Side chains at a nanobody interface with a bacterial nitroreductase

An aspartate on a helix of the target meets two loops of the starting nanobody at once, pairing with an arginine from CDR1 and hydrogen bonding to a tyrosine from CDR3. The target is a putative NAD(P)H nitroreductase from Burkholderiales. All structures and effects described here come from computation, and none was measured in an experiment.

Target sequence: MSALSILDTPVPGTVGRTAYADLTATLIQTRQQLAPKRLFAPGPDARQIHAYFQAAAAAPDHGQILPWRFVVVPAASRAALGEVFAQALRERDASASDKELAEARDKAHRGPFVALAIVRDATDDHPEIPLQERLISLGCAIQNLLLSAHADGFGSGLVSGQAMQTARLRRLFAMAHNEQAVCFVAIGTADRRKPIRPRPDPALFVSELNCEADHV

Starting nanobody: QVQLVESGGGLVQAGGSLRLSCAASRRTFRILTMAWFRQAPGKEREFVAKISWFSGSTTYGDSVKGRFTISRDKGKNTVYLQMDSLKPEDTAVYYCAADVVVKEGGQYGLELYWGQGTQVTVSS

Numbering runs sequentially along each chain and follows no antibody scheme. Every substitution is in the binder, and each candidate is made from and compared with the template, meaning the best design so far.

What does G109W do in CDR3? Predicted affinity is essentially unchanged. Glycine only grazes target T30 and I196, and tryptophan rests against I196. There appears to be room for a large ring but little to gain from it, and the template keeps glycine.

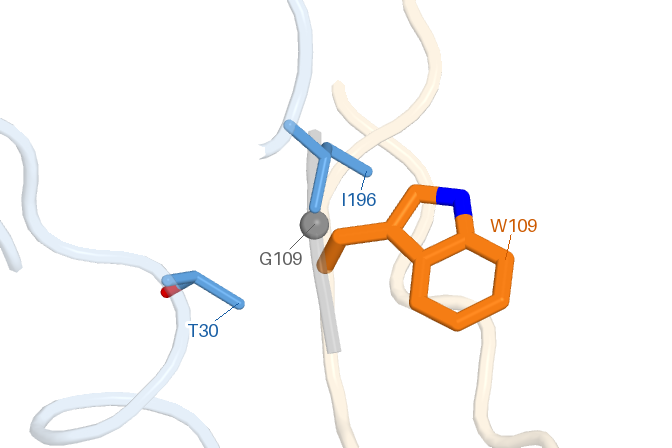
G109W near target T30 and I196, with the old side chain in gray, the new one in orange and target residues in blue. Dashes in these pictures mark polar contacts in a single prediction; the discussion ignores those that don't recur across predictions.

How do G109Y and L110E fare together? Predicted binding is much weaker. In the template, binder L110 lies against target T30 and R193, but the candidate cannot be placed reliably, so its contacts are unknown. Since position 109 accepts tryptophan, suspicion falls on exchanging a nonpolar leucine for a charge, although neither substitution is isolated.

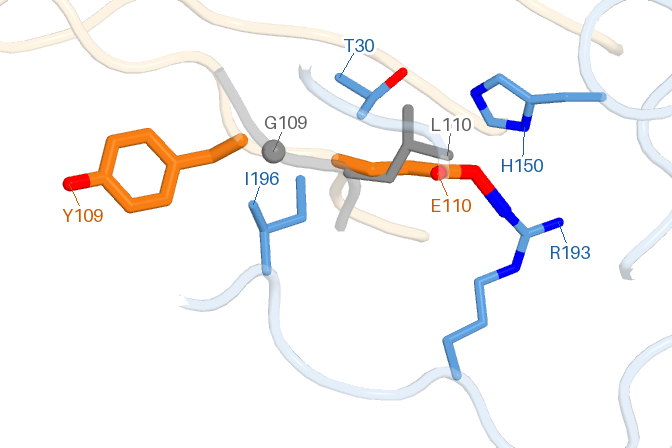
L110E and G109Y with target T30, H150, R193 and I196.

What about F54I in CDR2 with E104V in CDR3? Predicted affinity increases, and this candidate becomes the template. Phenylalanine touches target L4 and L23, whereas isoleucine sits on L23 and L27. Valine settles against target I196, which glutamate hardly reaches. Elsewhere, binder F37, F47 and S57 gain contacts with target D191, T189 and D152 respectively, while binder L110 leaves target R193. Both substitutions match branched nonpolar side chains with similar partners, and either could supply the gain.

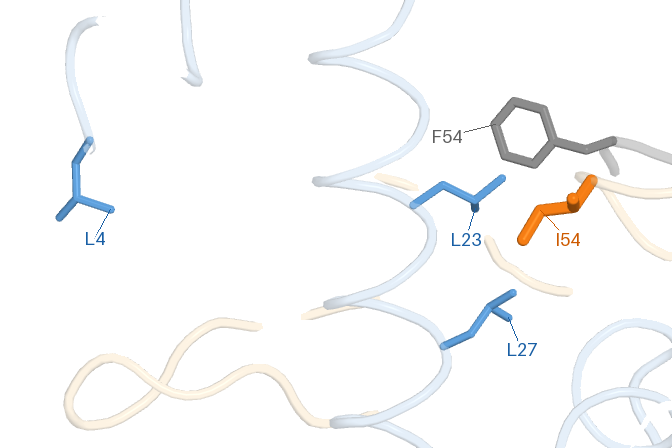
F54I beside target L4, L23 and L27.

What follows from T33P in CDR1? It is predicted to be severely damaging. Proline keeps threonine's contact with target G153 and adds D152, but the nanobody shifts. Binder R30 loses its bonds to target D22 and T26, and binder F37 leaves target D191, although binder T59 gains a hydrogen bond to target Q48. Proline's rigid backbone may misalign the loop.

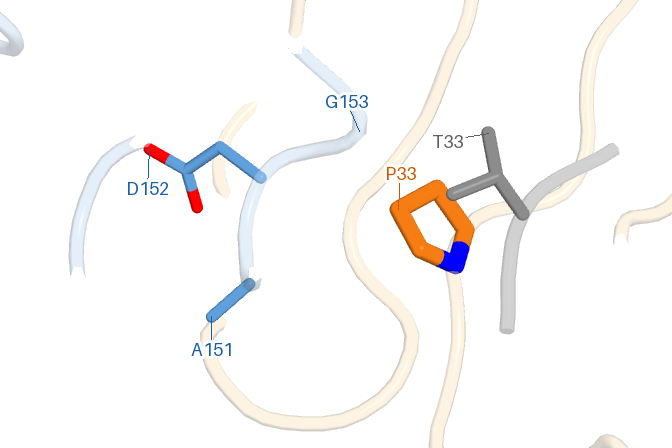
T33P with target A151, D152 and G153.

How does the calculation treat S57L in CDR2 with D99T in CDR3? The pair is strongly disfavored. In the template, S57 hydrogen bonds to target Q48 and touches D152, while binder D99 forms a salt bridge with target R193. Leucine cannot make that hydrogen bond, and threonine lacks the charge. No dependable structure emerges to show which loss matters.

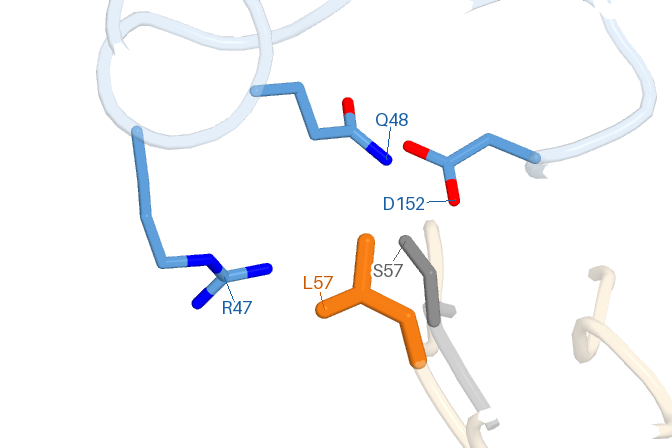
S57L near target R47, Q48 and D152.

What is the effect of S55T in CDR2? Predicted binding is stronger, and the substitution is carried forward. Threonine preserves serine's hydrogen bond to target D152 and also leans on A151. Its extra methyl group probably adds packing without sacrificing the hydroxyl.

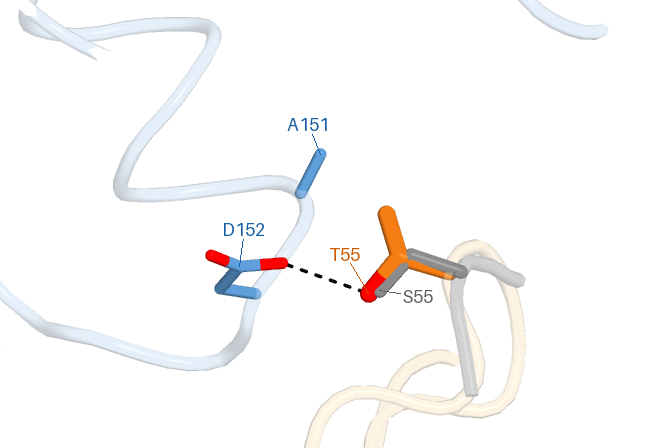
S55T beside target A151 and D152.

What happens with V100I in CDR3? It is predicted to be tolerated, with no clear gain, so valine stays. Neither side chain makes lasting contact with the target, and a new contact between binder R30 and target L7 brings no evident benefit.

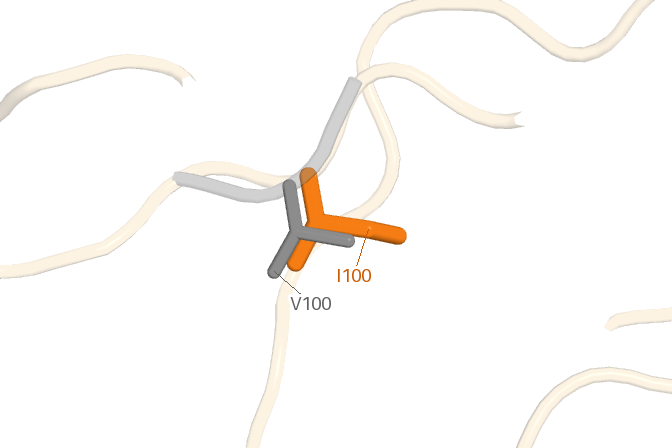
V100I, with no target residue close enough to draw.

How does L32F fare in CDR1? The calculation favors it, and it joins the template. Leucine touches target H150, while phenylalanine reaches T26 and L27 as well. The broader ring seems to fill space between these helical segments, outweighing the lost contact between binder T33 and target G153.

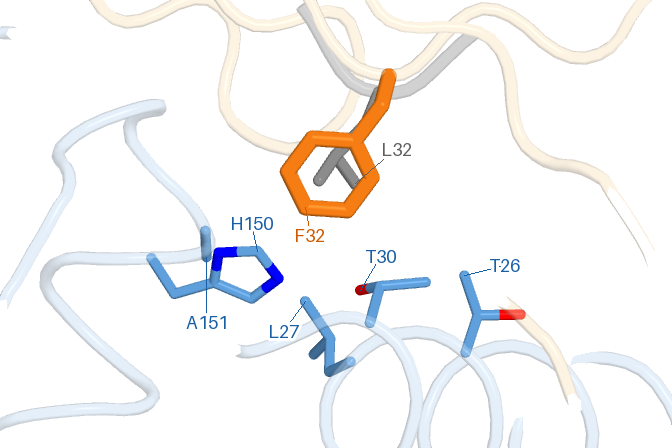
L32F among target T26, L27, T30, H150 and A151.

What comes of combining R30L in CDR1 with T55G in CDR2? Predicted affinity decreases sharply. Leucine gives up arginine's salt bridge to target D22 and hydrogen bond to T26, and glycine gives up threonine's hold on target A151 and D152. Hydrogen bonds from binder S52 to target A151 and from binder Y108 to target D22 also disappear, though binder S57 gains one to target D152. Both polar patches appear weakened, and the blame cannot be divided.

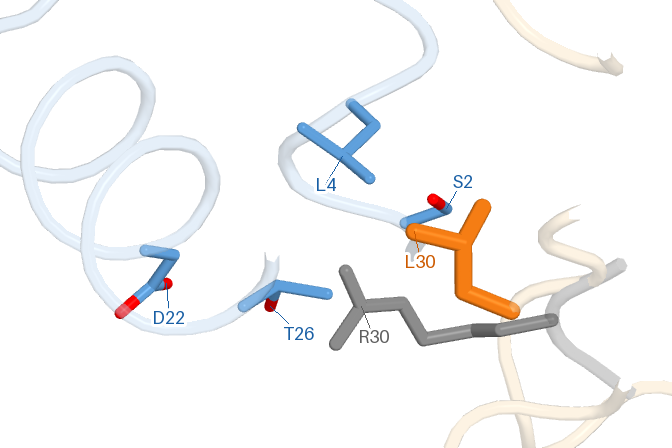
R30L with target S2, L4, D22 and T26.

What about I54Y in CDR2 with Q107R in CDR3? Predicted binding is weaker. Tyrosine retains the contact with target L23 and adds T26. Glutamine lies along target P198 and R199 and hydrogen bonds to the R199 backbone, whereas arginine touches target Q29 and R199 without that bond. The missing bond and the neighboring positive charges are plausible causes, but tyrosine may contribute.

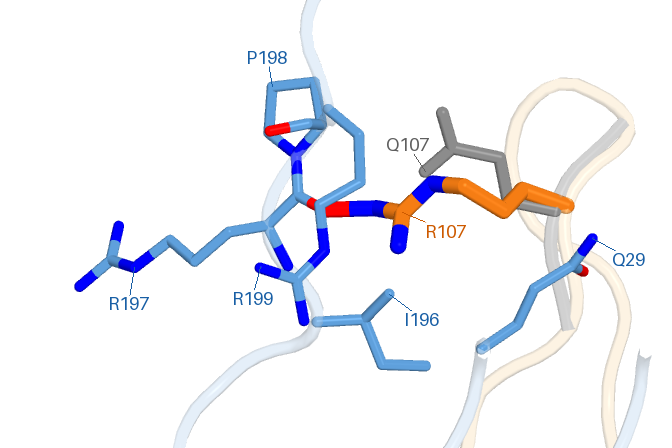
Q107R with target Q29 and I196 through R199.

How do Y108T and L110W perform in CDR3? Together they are predicted to be highly damaging. Tyrosine hydrogen bonds to target D22 and covers A25, T26 and Q29, while threonine engages only Q29. Tryptophan extends leucine's contact with target T30 to H150, R193 and I196, yet binder framework residues F37 and R45 lose their packing and salt bridge, respectively, with target D191. Uncovering the helix and disturbing the framework could both be costly.

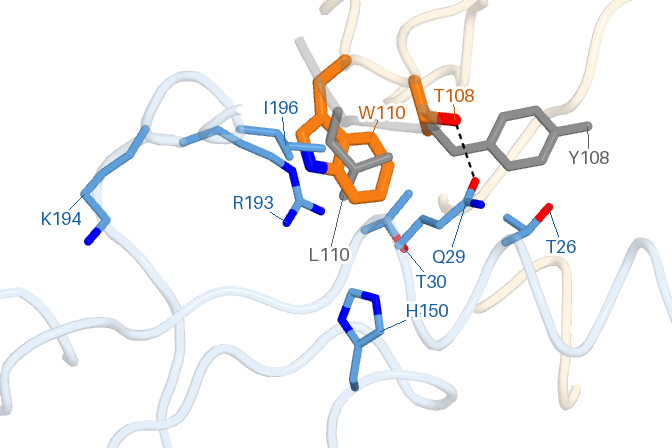
L110W and Y108T with target residues including T26, Q29, T30, H150 and R193.

What does S52Y do in CDR2? Predicted affinity decreases greatly. Serine hydrogen bonds to the backbone of target A151 and sits against D152. The tyrosine candidate has no trustworthy binding geometry, but a ring is probably too large where a short hydroxyl side chain already reaches the target backbone.

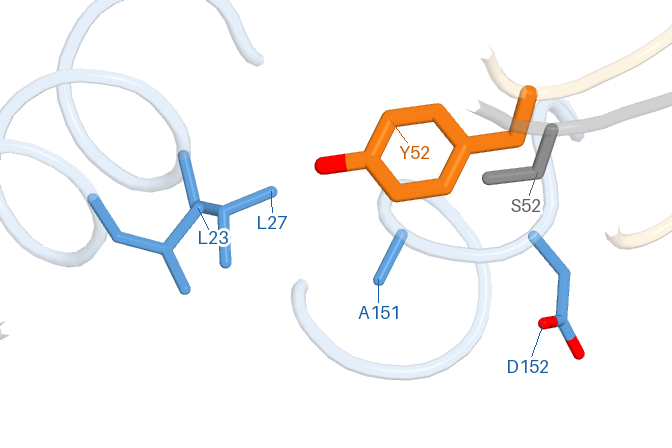
S52Y near target L23, L27, A151 and D152.

What results from R30T in CDR1 with L112N in CDR3? The calculation disfavors the pair. Neither new residue holds steadily to the target. Leucine only brushes target D191 through R193, so losing arginine's bonds to target D22 and T26 is the likelier cause. That agrees with the R30L candidate, though both carry a second substitution.

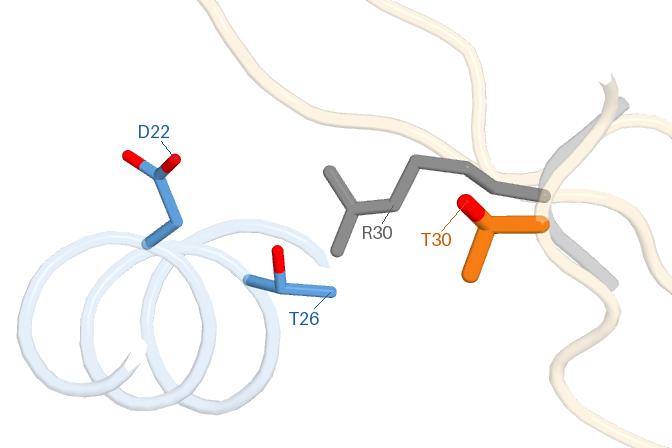
R30T beside target D22 and T26.

How does E111N fare in CDR3? Predicted binding stays about level, and the template is unchanged. Both side chains merely skim target I196, which suggests that the charge here matters little.

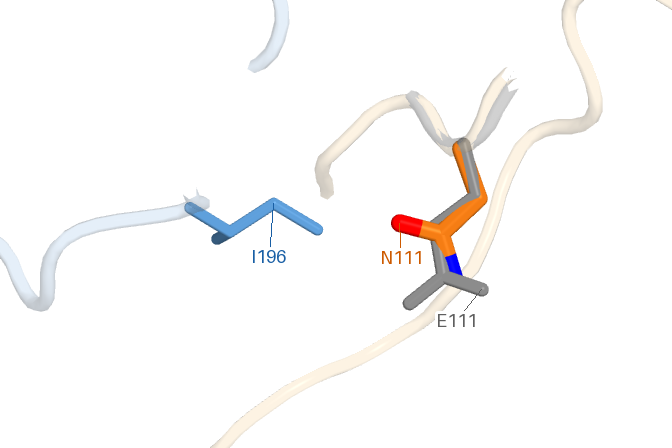
E111N near target I196.

What happens with S57R in CDR2? It is predicted to be tolerated but is not carried forward. Arginine keeps the contact with target D152 and loses the hydrogen bond to Q48. That bond therefore looks dispensable, which points toward D99T in the earlier S57L pair, although leucine may behave differently from arginine.

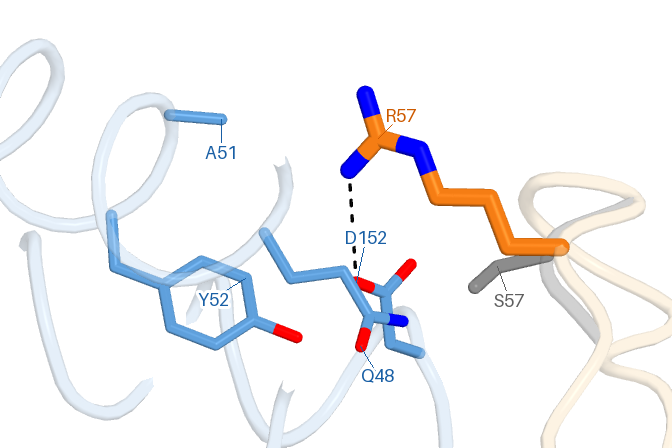
S57R with target Q48, A51, Y52 and D152.

What is the effect of F29G in CDR1? The calculation is indifferent, and phenylalanine stays. Neither residue has a persistent target contact, which probably explains why removing a whole ring changes so little.

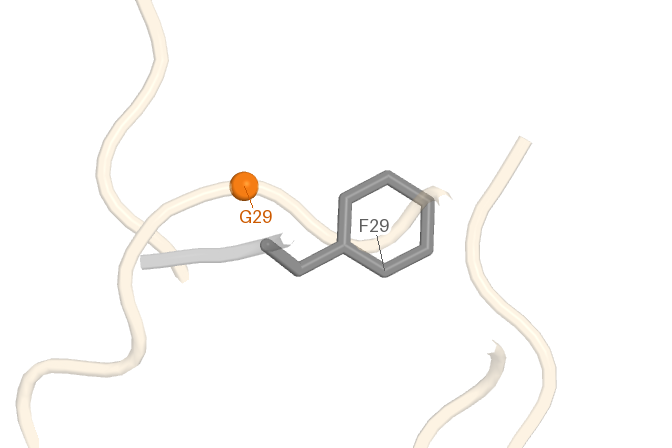
F29G, with no target residue near enough to show.

What does L110F do in CDR3? Predicted affinity decreases. Phenylalanine adds target H150 and R193 to leucine's contact with T30, but binder F37 and R45 again part from target D191, even as R45 escapes the like charge of target R192. The L110W candidate shows the same pattern, suggesting that a bulky ring here gains local contacts at the framework's expense.

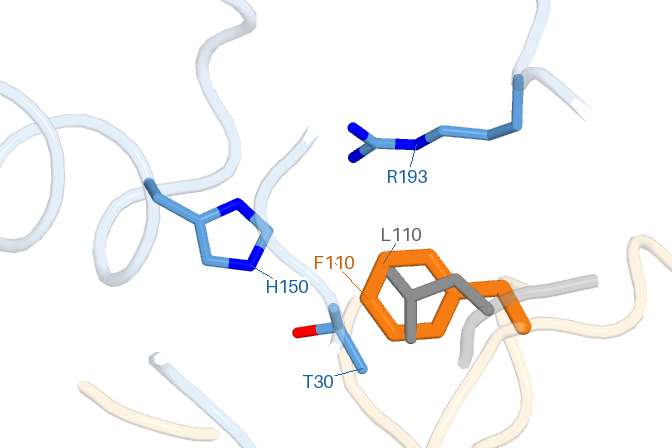
L110F with target T30, H150 and R193.

The best design overall carries L32F, F54I, S55T and E104V. Its predicted binding is much stronger than that of the starting nanobody, and its interface is modelled with confidence.

Final sequence: QVQLVESGGGLVQAGGSLRLSCAASRRTFRIFTMAWFRQAPGKEREFVAKISWITGSTTYGDSVKGRFTISRDKGKNTVYLQMDSLKPEDTAVYYCAADVVVKVGGQYGLELYWGQGTQVTVSS

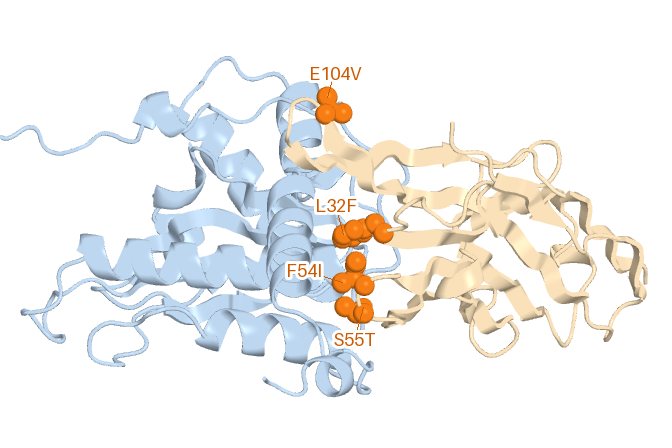
The whole final complex, with the target in pale blue, the binder in pale orange and side chains that differ from the start as orange spheres.

What, then, does this target want from a binder? The predictions favor closer nonpolar packing that leaves polar anchors intact. The clearest cases are phenylalanine at binder position 32, against target T26, L27 and H150, and threonine at 55, against target A151 and D152. Isoleucine at 54 and valine at 104 are favored as a pair. Small, polar serine suits position 52, and leucine suits 110. Evidence from paired substitutions also supports keeping binder R30 and Y108 at target D22, binder D99 opposite target R193, and neutral binder Q107 at the target R199 backbone.

The calculation is largely indifferent to the single substitutions tried at binder positions 29, 57, 100, 109 and 111. It disfavors proline at 33, the aromatic rings tried at 52 and 110, and possibly a positive charge beside target R199. Extra local contact is not predicted to help when it pulls the binder's framework away from target D191.